Student: The target is L antigen family member 3, from Obtectomera: MEEQLMNKLVLTIPFNNNEQAQLVSQVLNVDKEFKGSGIHRKICTDNSNLFVTFEGADYKKLRVSINALLKNVLLIVKTIKLFSTELKHA

The starting nanobody is: QVQLVESGGGLVQAGGSLRLSCAASGRGIRVQLMGWFRQAPGKERESVAAIIMSSGYAHYADSVKGRFTISRDNSKNTVYLQMNSLKPEDTAVYYCAALLGVSGGSNRLGTYWGQGTQVTVSS

All structures and binding outcomes here are computed predictions, not measurements.

Does the binder attach better with S to G at position 54 and G to S at position 110?

Tutor: No, it is predicted to attach about as before. The starting design, our reference, has no reliable pose. In the variant, binder G54 finds no lasting partner and S110 only grazes target L75.

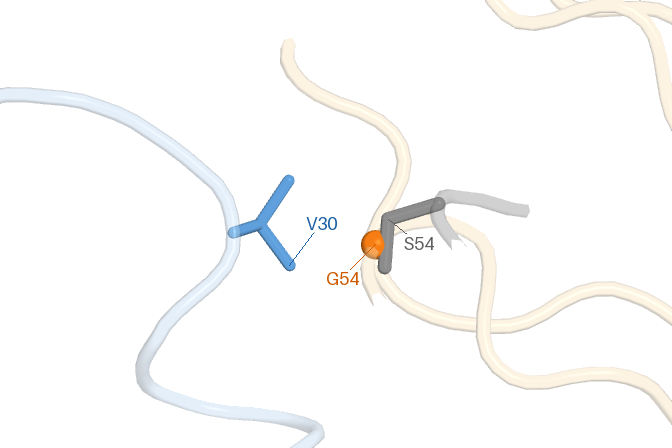
S to G at position 54 near target V30, with old side chains gray, new ones orange and target residues blue. Throughout, dashed lines are the polar contacts of just the one model drawn; the text counts only contacts that most of the models share.

Student: Would G to N at position 110 with T to Y at position 111 be preferred?

Tutor: No, neither design is predicted to bind better. Adding an amide and an aromatic ring to CDR3 leaves the pose uncertain.

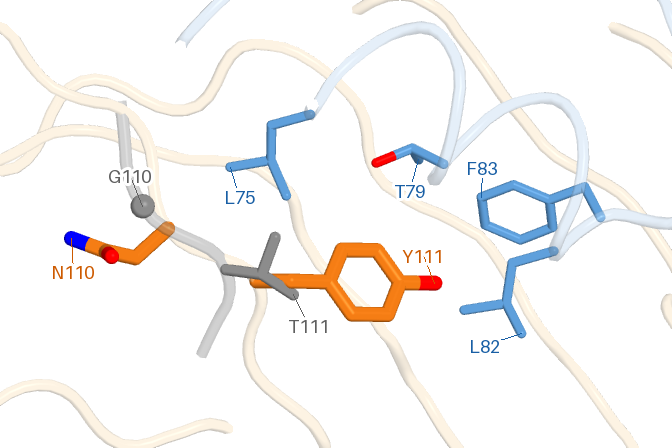
G to N at position 110 and T to Y at position 111, with target L75, T79, L82 and F83.

Student: How would I to V at position 52 and L to T at position 99 change engagement?

Tutor: They weaken predicted engagement. Both trim hydrophobic surface, in CDR2 and CDR3 respectively, but no dependable pose explains the loss.

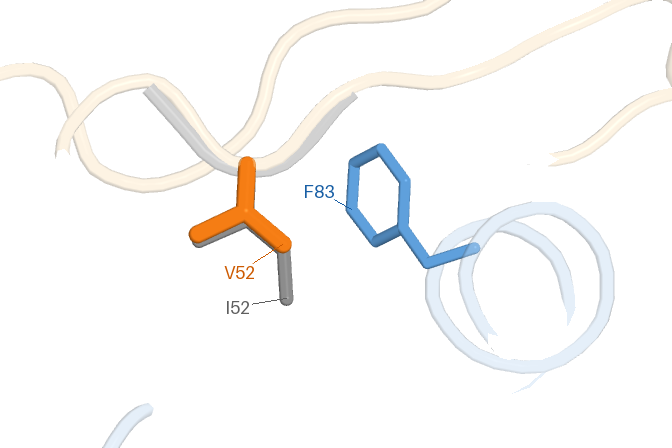
I to V at position 52 near target F83, with the old binder overlaid on the new pose.

Student: Would R to S at position 30 and G to F at position 35 impair recognition?

Tutor: Yes, predicted recognition suffers. CDR1 loses a charge and gains a ring, but neither design docks clearly enough to say why that hurts.

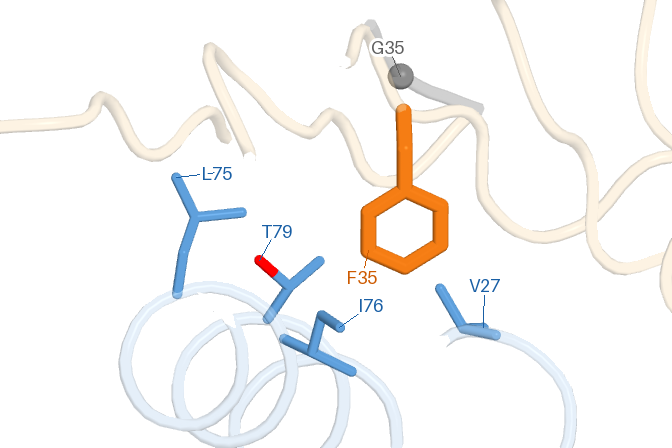
G to F at position 35 near target V27, L75, I76 and T79, with the old binder overlaid on the new pose.

Student: Does R to N at position 30 with G to R at position 35 outperform the reference?

Tutor: No, it is predicted to underperform, again without a settled pose. Losing binder R30 or adding bulk at position 35 could underlie both setbacks.

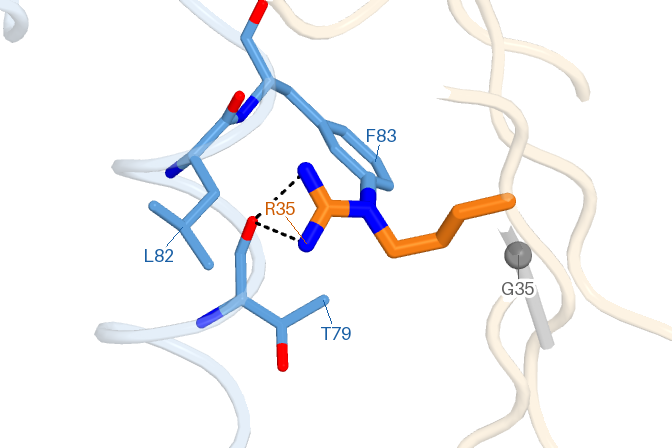
G to R at position 35, with target T79, L82 and F83.

Student: Is attachment better after Q to K at position 32 and L to N at position 33?

Tutor: No, modelled attachment is poorer. CDR1 gains a charge and loses a hydrophobic side chain, with no trustworthy contacts to interpret.

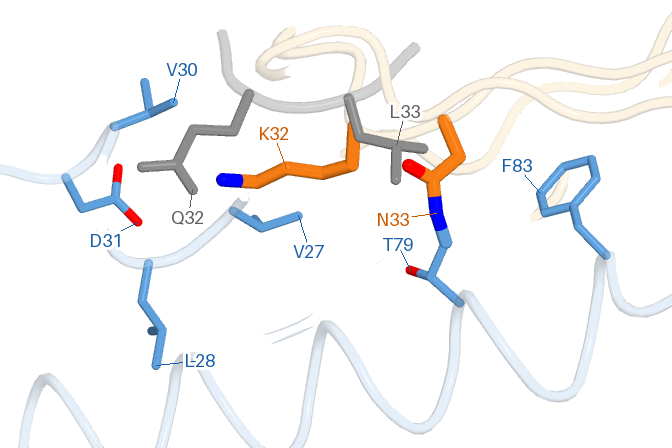
Q to K at position 32 and L to N at position 33, with target V27, V30, T79 and F83.

Student: Would L to A at position 99 with S to T at position 103 be preferred?

Tutor: No, the reference is expected to bind better. Shortening the CDR3 leucine may cost useful surface, though the pose remains unresolved.

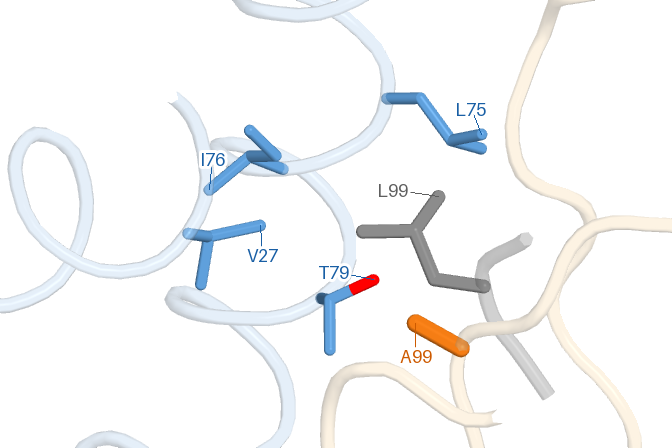
L to A at position 99, with target V27, L75, I76 and T79.

Student: What do G to L at position 101 and T to V at position 111 do to engagement?

Tutor: They greatly strengthen predicted engagement, making this the reference. A defined pose emerges, with binder L101 against target V30 and D31, and binder V111 against target T79. The added nonpolar surface probably anchors CDR3 to the target's helices, though the two mutations' shares are unknown.

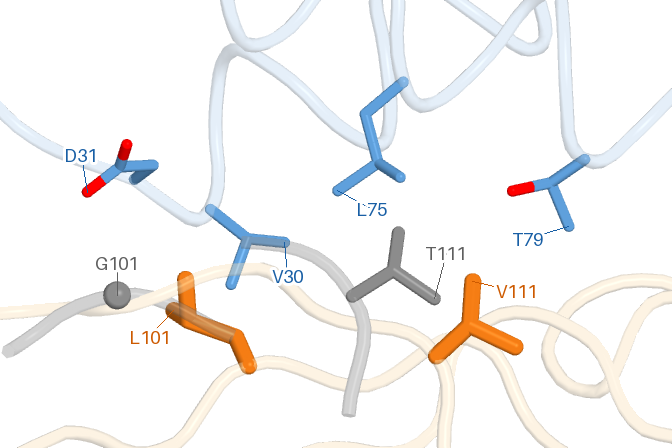
G to L at position 101 and T to V at position 111, with target V30, D31, L75 and T79.

Student: Would A to V at position 97 and L to Y at position 109 impair recognition?

Tutor: Yes, severely in the prediction, and the pose becomes unreliable. In the reference, A97 meets target F83, while binder L109 nestles among target V27, N72, L75 and I76. Tyrosine may be too large for that mostly aliphatic patch.

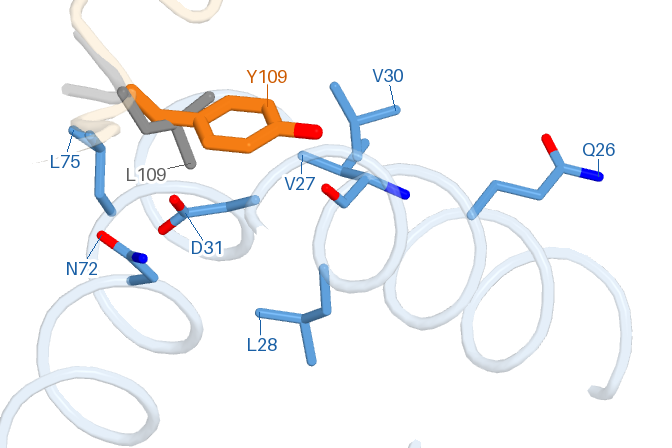
L to Y at position 109, overlaid on the earlier pose, with target V27, D31, N72 and L75.

Student: Does L to G at position 101 with L to T at position 109 outperform the reference?

Tutor: No, its computed binding is worse. Binder G101 has no side chain to hold target V30 and D31, and binder T109 only skims target D31, N72 and L75. The binder shifts, separating its I52 from target L87 and breaking its N107 hydrogen bond to target D31. One or both leucines likely steady the loop.

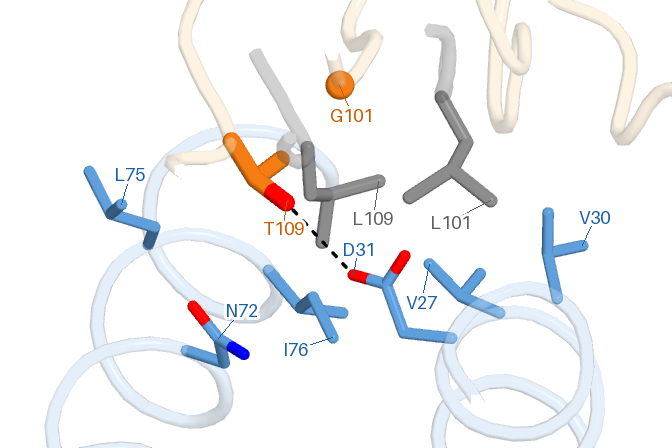
L to G at position 101 and L to T at position 109, with target V30, D31, N72 and L75.

Student: Does the binder attach better with Y to H at position 57 and L to T at position 99?

Tutor: No, it is predicted to attach far less well, with no clear pose. In the reference, Y57 rests against target L87, and binder L99 against target L75 and T79. Smaller, more polar replacements plausibly cover these surfaces poorly.

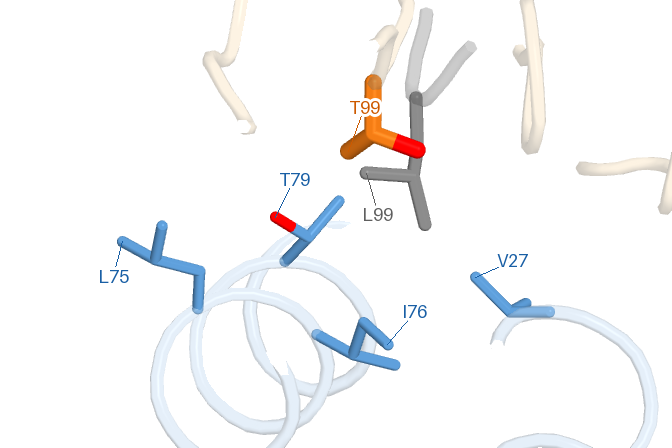
L to T at position 99, with target V27, L75, I76 and T79.

Student: Would L to E at position 99 with L to I at position 109 be preferred?

Tutor: No, the reference is predicted to bind far better. Both leucines normally touch the helix carrying target L75, and the variant has no definite placement. Glutamate may be costly to bury there, and isoleucine's different branching may also fit badly.

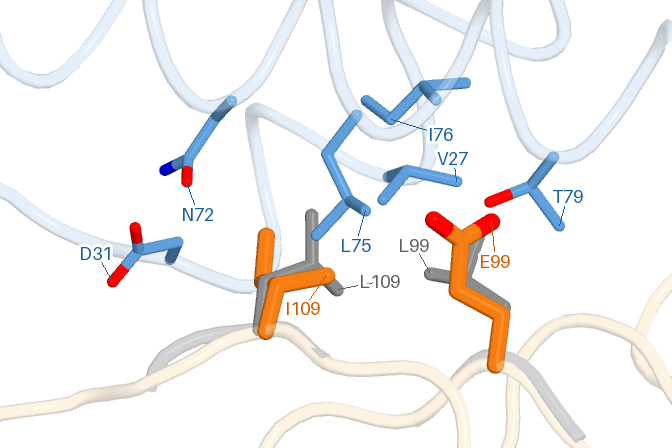
L to E at position 99 and L to I at position 109, overlaid on the earlier pose, with target V27, L75, I76 and T79.

Student: How would Q to F at position 32 and S to G at position 54 change engagement?

Tutor: They strengthen modelled engagement, and both carry forward. Binder Q32 contacts target V27, whereas F32 also covers target V30, a natural match between a ring and two valines. Binder G54 gives up serine's hydrogen bond to target Q26, which therefore seems dispensable.

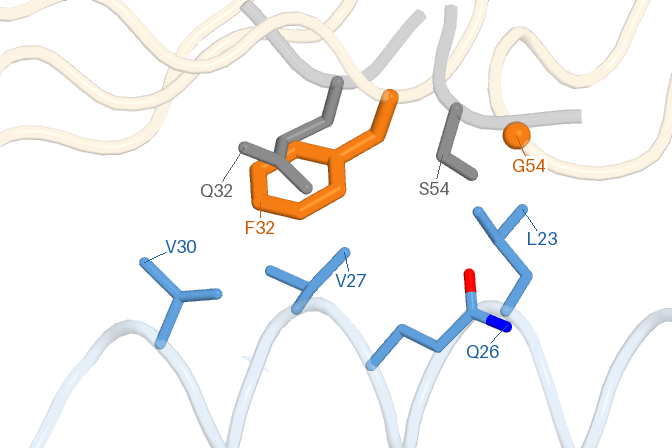
Q to F at position 32 and S to G at position 54, with target L23, Q26, V27 and V30.

Student: Would R to K at position 30 and L to E at position 99 impair recognition?

Tutor: Yes, predicted recognition falls sharply. Binder K30 loses arginine's faint contact with target V30. Binder E99 keeps leucine's contact with target T79 and adds a hydrogen bond, but the pose moves and binder S47 loses its packing against target F83. That bond probably cannot repay burying a charge.

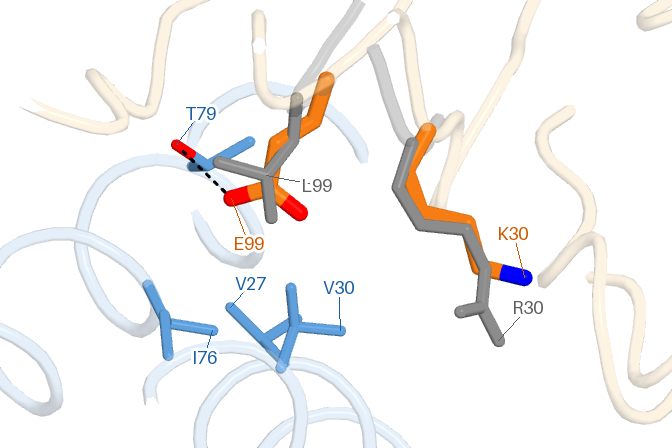
R to K at position 30 and L to E at position 99, with target V27, V30, I76 and T79.

Student: Does Y to R at position 57 with A to L at position 97 outperform the reference?

Tutor: Yes, it is predicted to bind better and becomes the reference. Binder Y57 by now lies against target E19, and arginine adds a salt bridge there. Binder L97 settles against target F83, which alanine by now hardly reaches. Charge pairing and fuller packing may both help. Elsewhere, binder H59 gains a hydrogen bond to target E19 and binder V111 reaches target L75, while binder L99 leaves target T79.

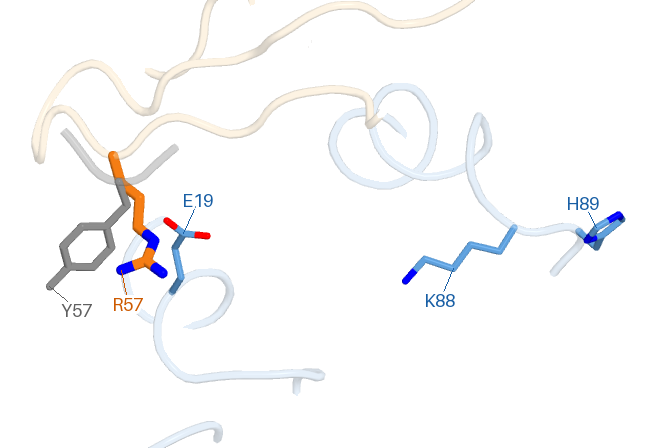
Y to R at position 57, with target E19, K88 and H89.

Student: Is attachment better after L to M at position 99 and G to L at position 105?

Tutor: No, predicted attachment is similar, so the reference stays. Binder M99 extends leucine's contact with target I76 to L23 and T79, while binder position 105 has no stable partner either way. Methionine seems an acceptable hydrophobic substitute.

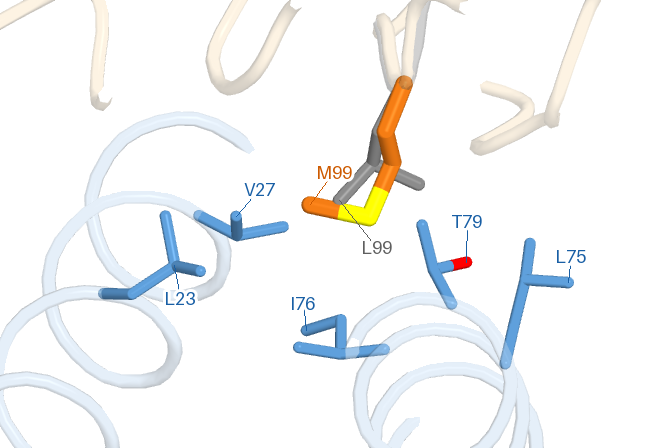
L to M at position 99, with target L23, I76 and T79.

Student: Would F to Q at position 32 with A to L at position 50 be preferred?

Tutor: No, the reference is expected to bind far better. Binder Q32 still meets target V27 and V30, binder L50 touches target L87 as well as alanine's partner F83, and binder R57 gains a hydrogen bond to target H89. These contacts don't explain the drop, though crowding at position 50 or losing the ring might.

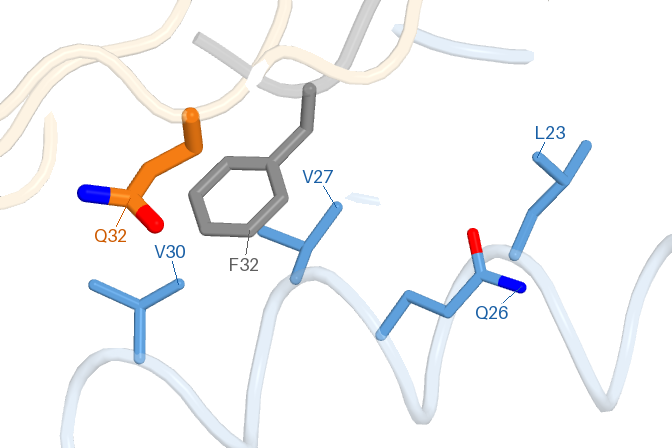
F to Q at position 32, with target L23, Q26, V27 and V30.

Student: How would G to F at position 35 and L to M at position 97 affect engagement?

Tutor: They weaken computed engagement. Where glycine only brushes target F83, binder F35 presses against target T79, L82 and F83. However, binder M97 leaves F83 for glancing contacts, and that target residue also loses framework F37's packing and S47's hydrogen bond. Despite some gains elsewhere, the new ring seems to displace better partners.

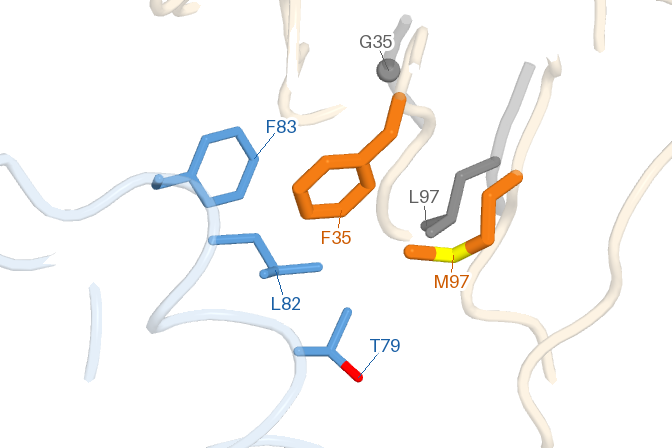
G to F at position 35 and L to M at position 97, with target T79, L82 and F83.

Student: Would F to G at position 32 and N to D at position 107 impair recognition?

Tutor: Yes, modelled recognition is impaired. Binder G32 scarcely reaches target V27 and V30. Binder D107 trades asparagine's hydrogen bond with target D31 for a backbone one to target N72, perhaps because the aspartates repel. The pose shifts, forming other contacts but pulling binder L109 off target V27 and L75, and binder V111 off target T79.

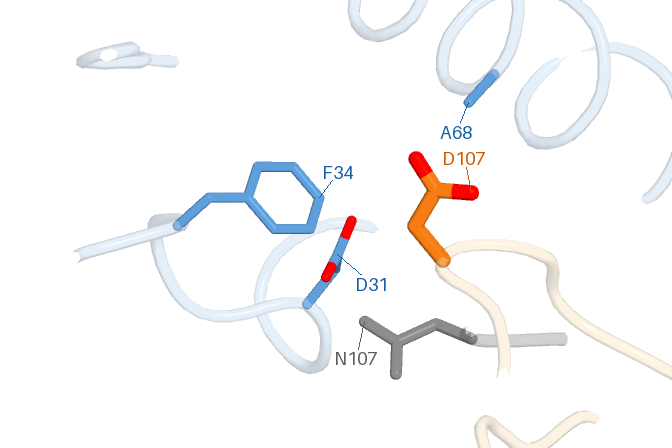
N to D at position 107 near target D31, F34 and A68, with the old binder overlaid on the new pose.

Student: Which design is best overall?

Tutor: The one carrying F32, G54, R57, L97, L101 and V111, predicted to bind far better than the start: QVQLVESGGGLVQAGGSLRLSCAASGRGIRVFLMGWFRQAPGKERESVAAIIMGSGRAHYADSVKGRFTISRDNSKNTVYLQMNSLKPEDTAVYYCLALLLVSGGSNRLGVYWGQGTQVTVSS

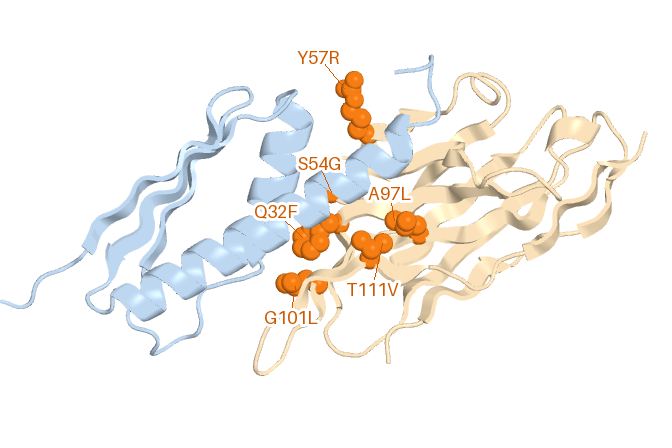
The final complex, with the target pale blue, the binder pale orange and side chains differing from the start as orange spheres.

Student: What does this target want from a binder?

Tutor: The predictions favor hydrophobic coverage of its helices, although paired mutations leave individual contributions uncertain. Binder F32 and L101 cover the area around target V30, while aliphatic L99, L109 and V111 line target L75, I76 and T79. Target F83 is surrounded by binder L33, F37, S47, A50 and L97. Polar partners suit the acidic sites: binder R57 and H59 for target E19, and neutral N107 for target D31.

On the binder, the predictions favor keeping positions 35 and 50 small, 32 aromatic and 109 leucine, and avoiding short or charged residues at 99 or an acid at 107.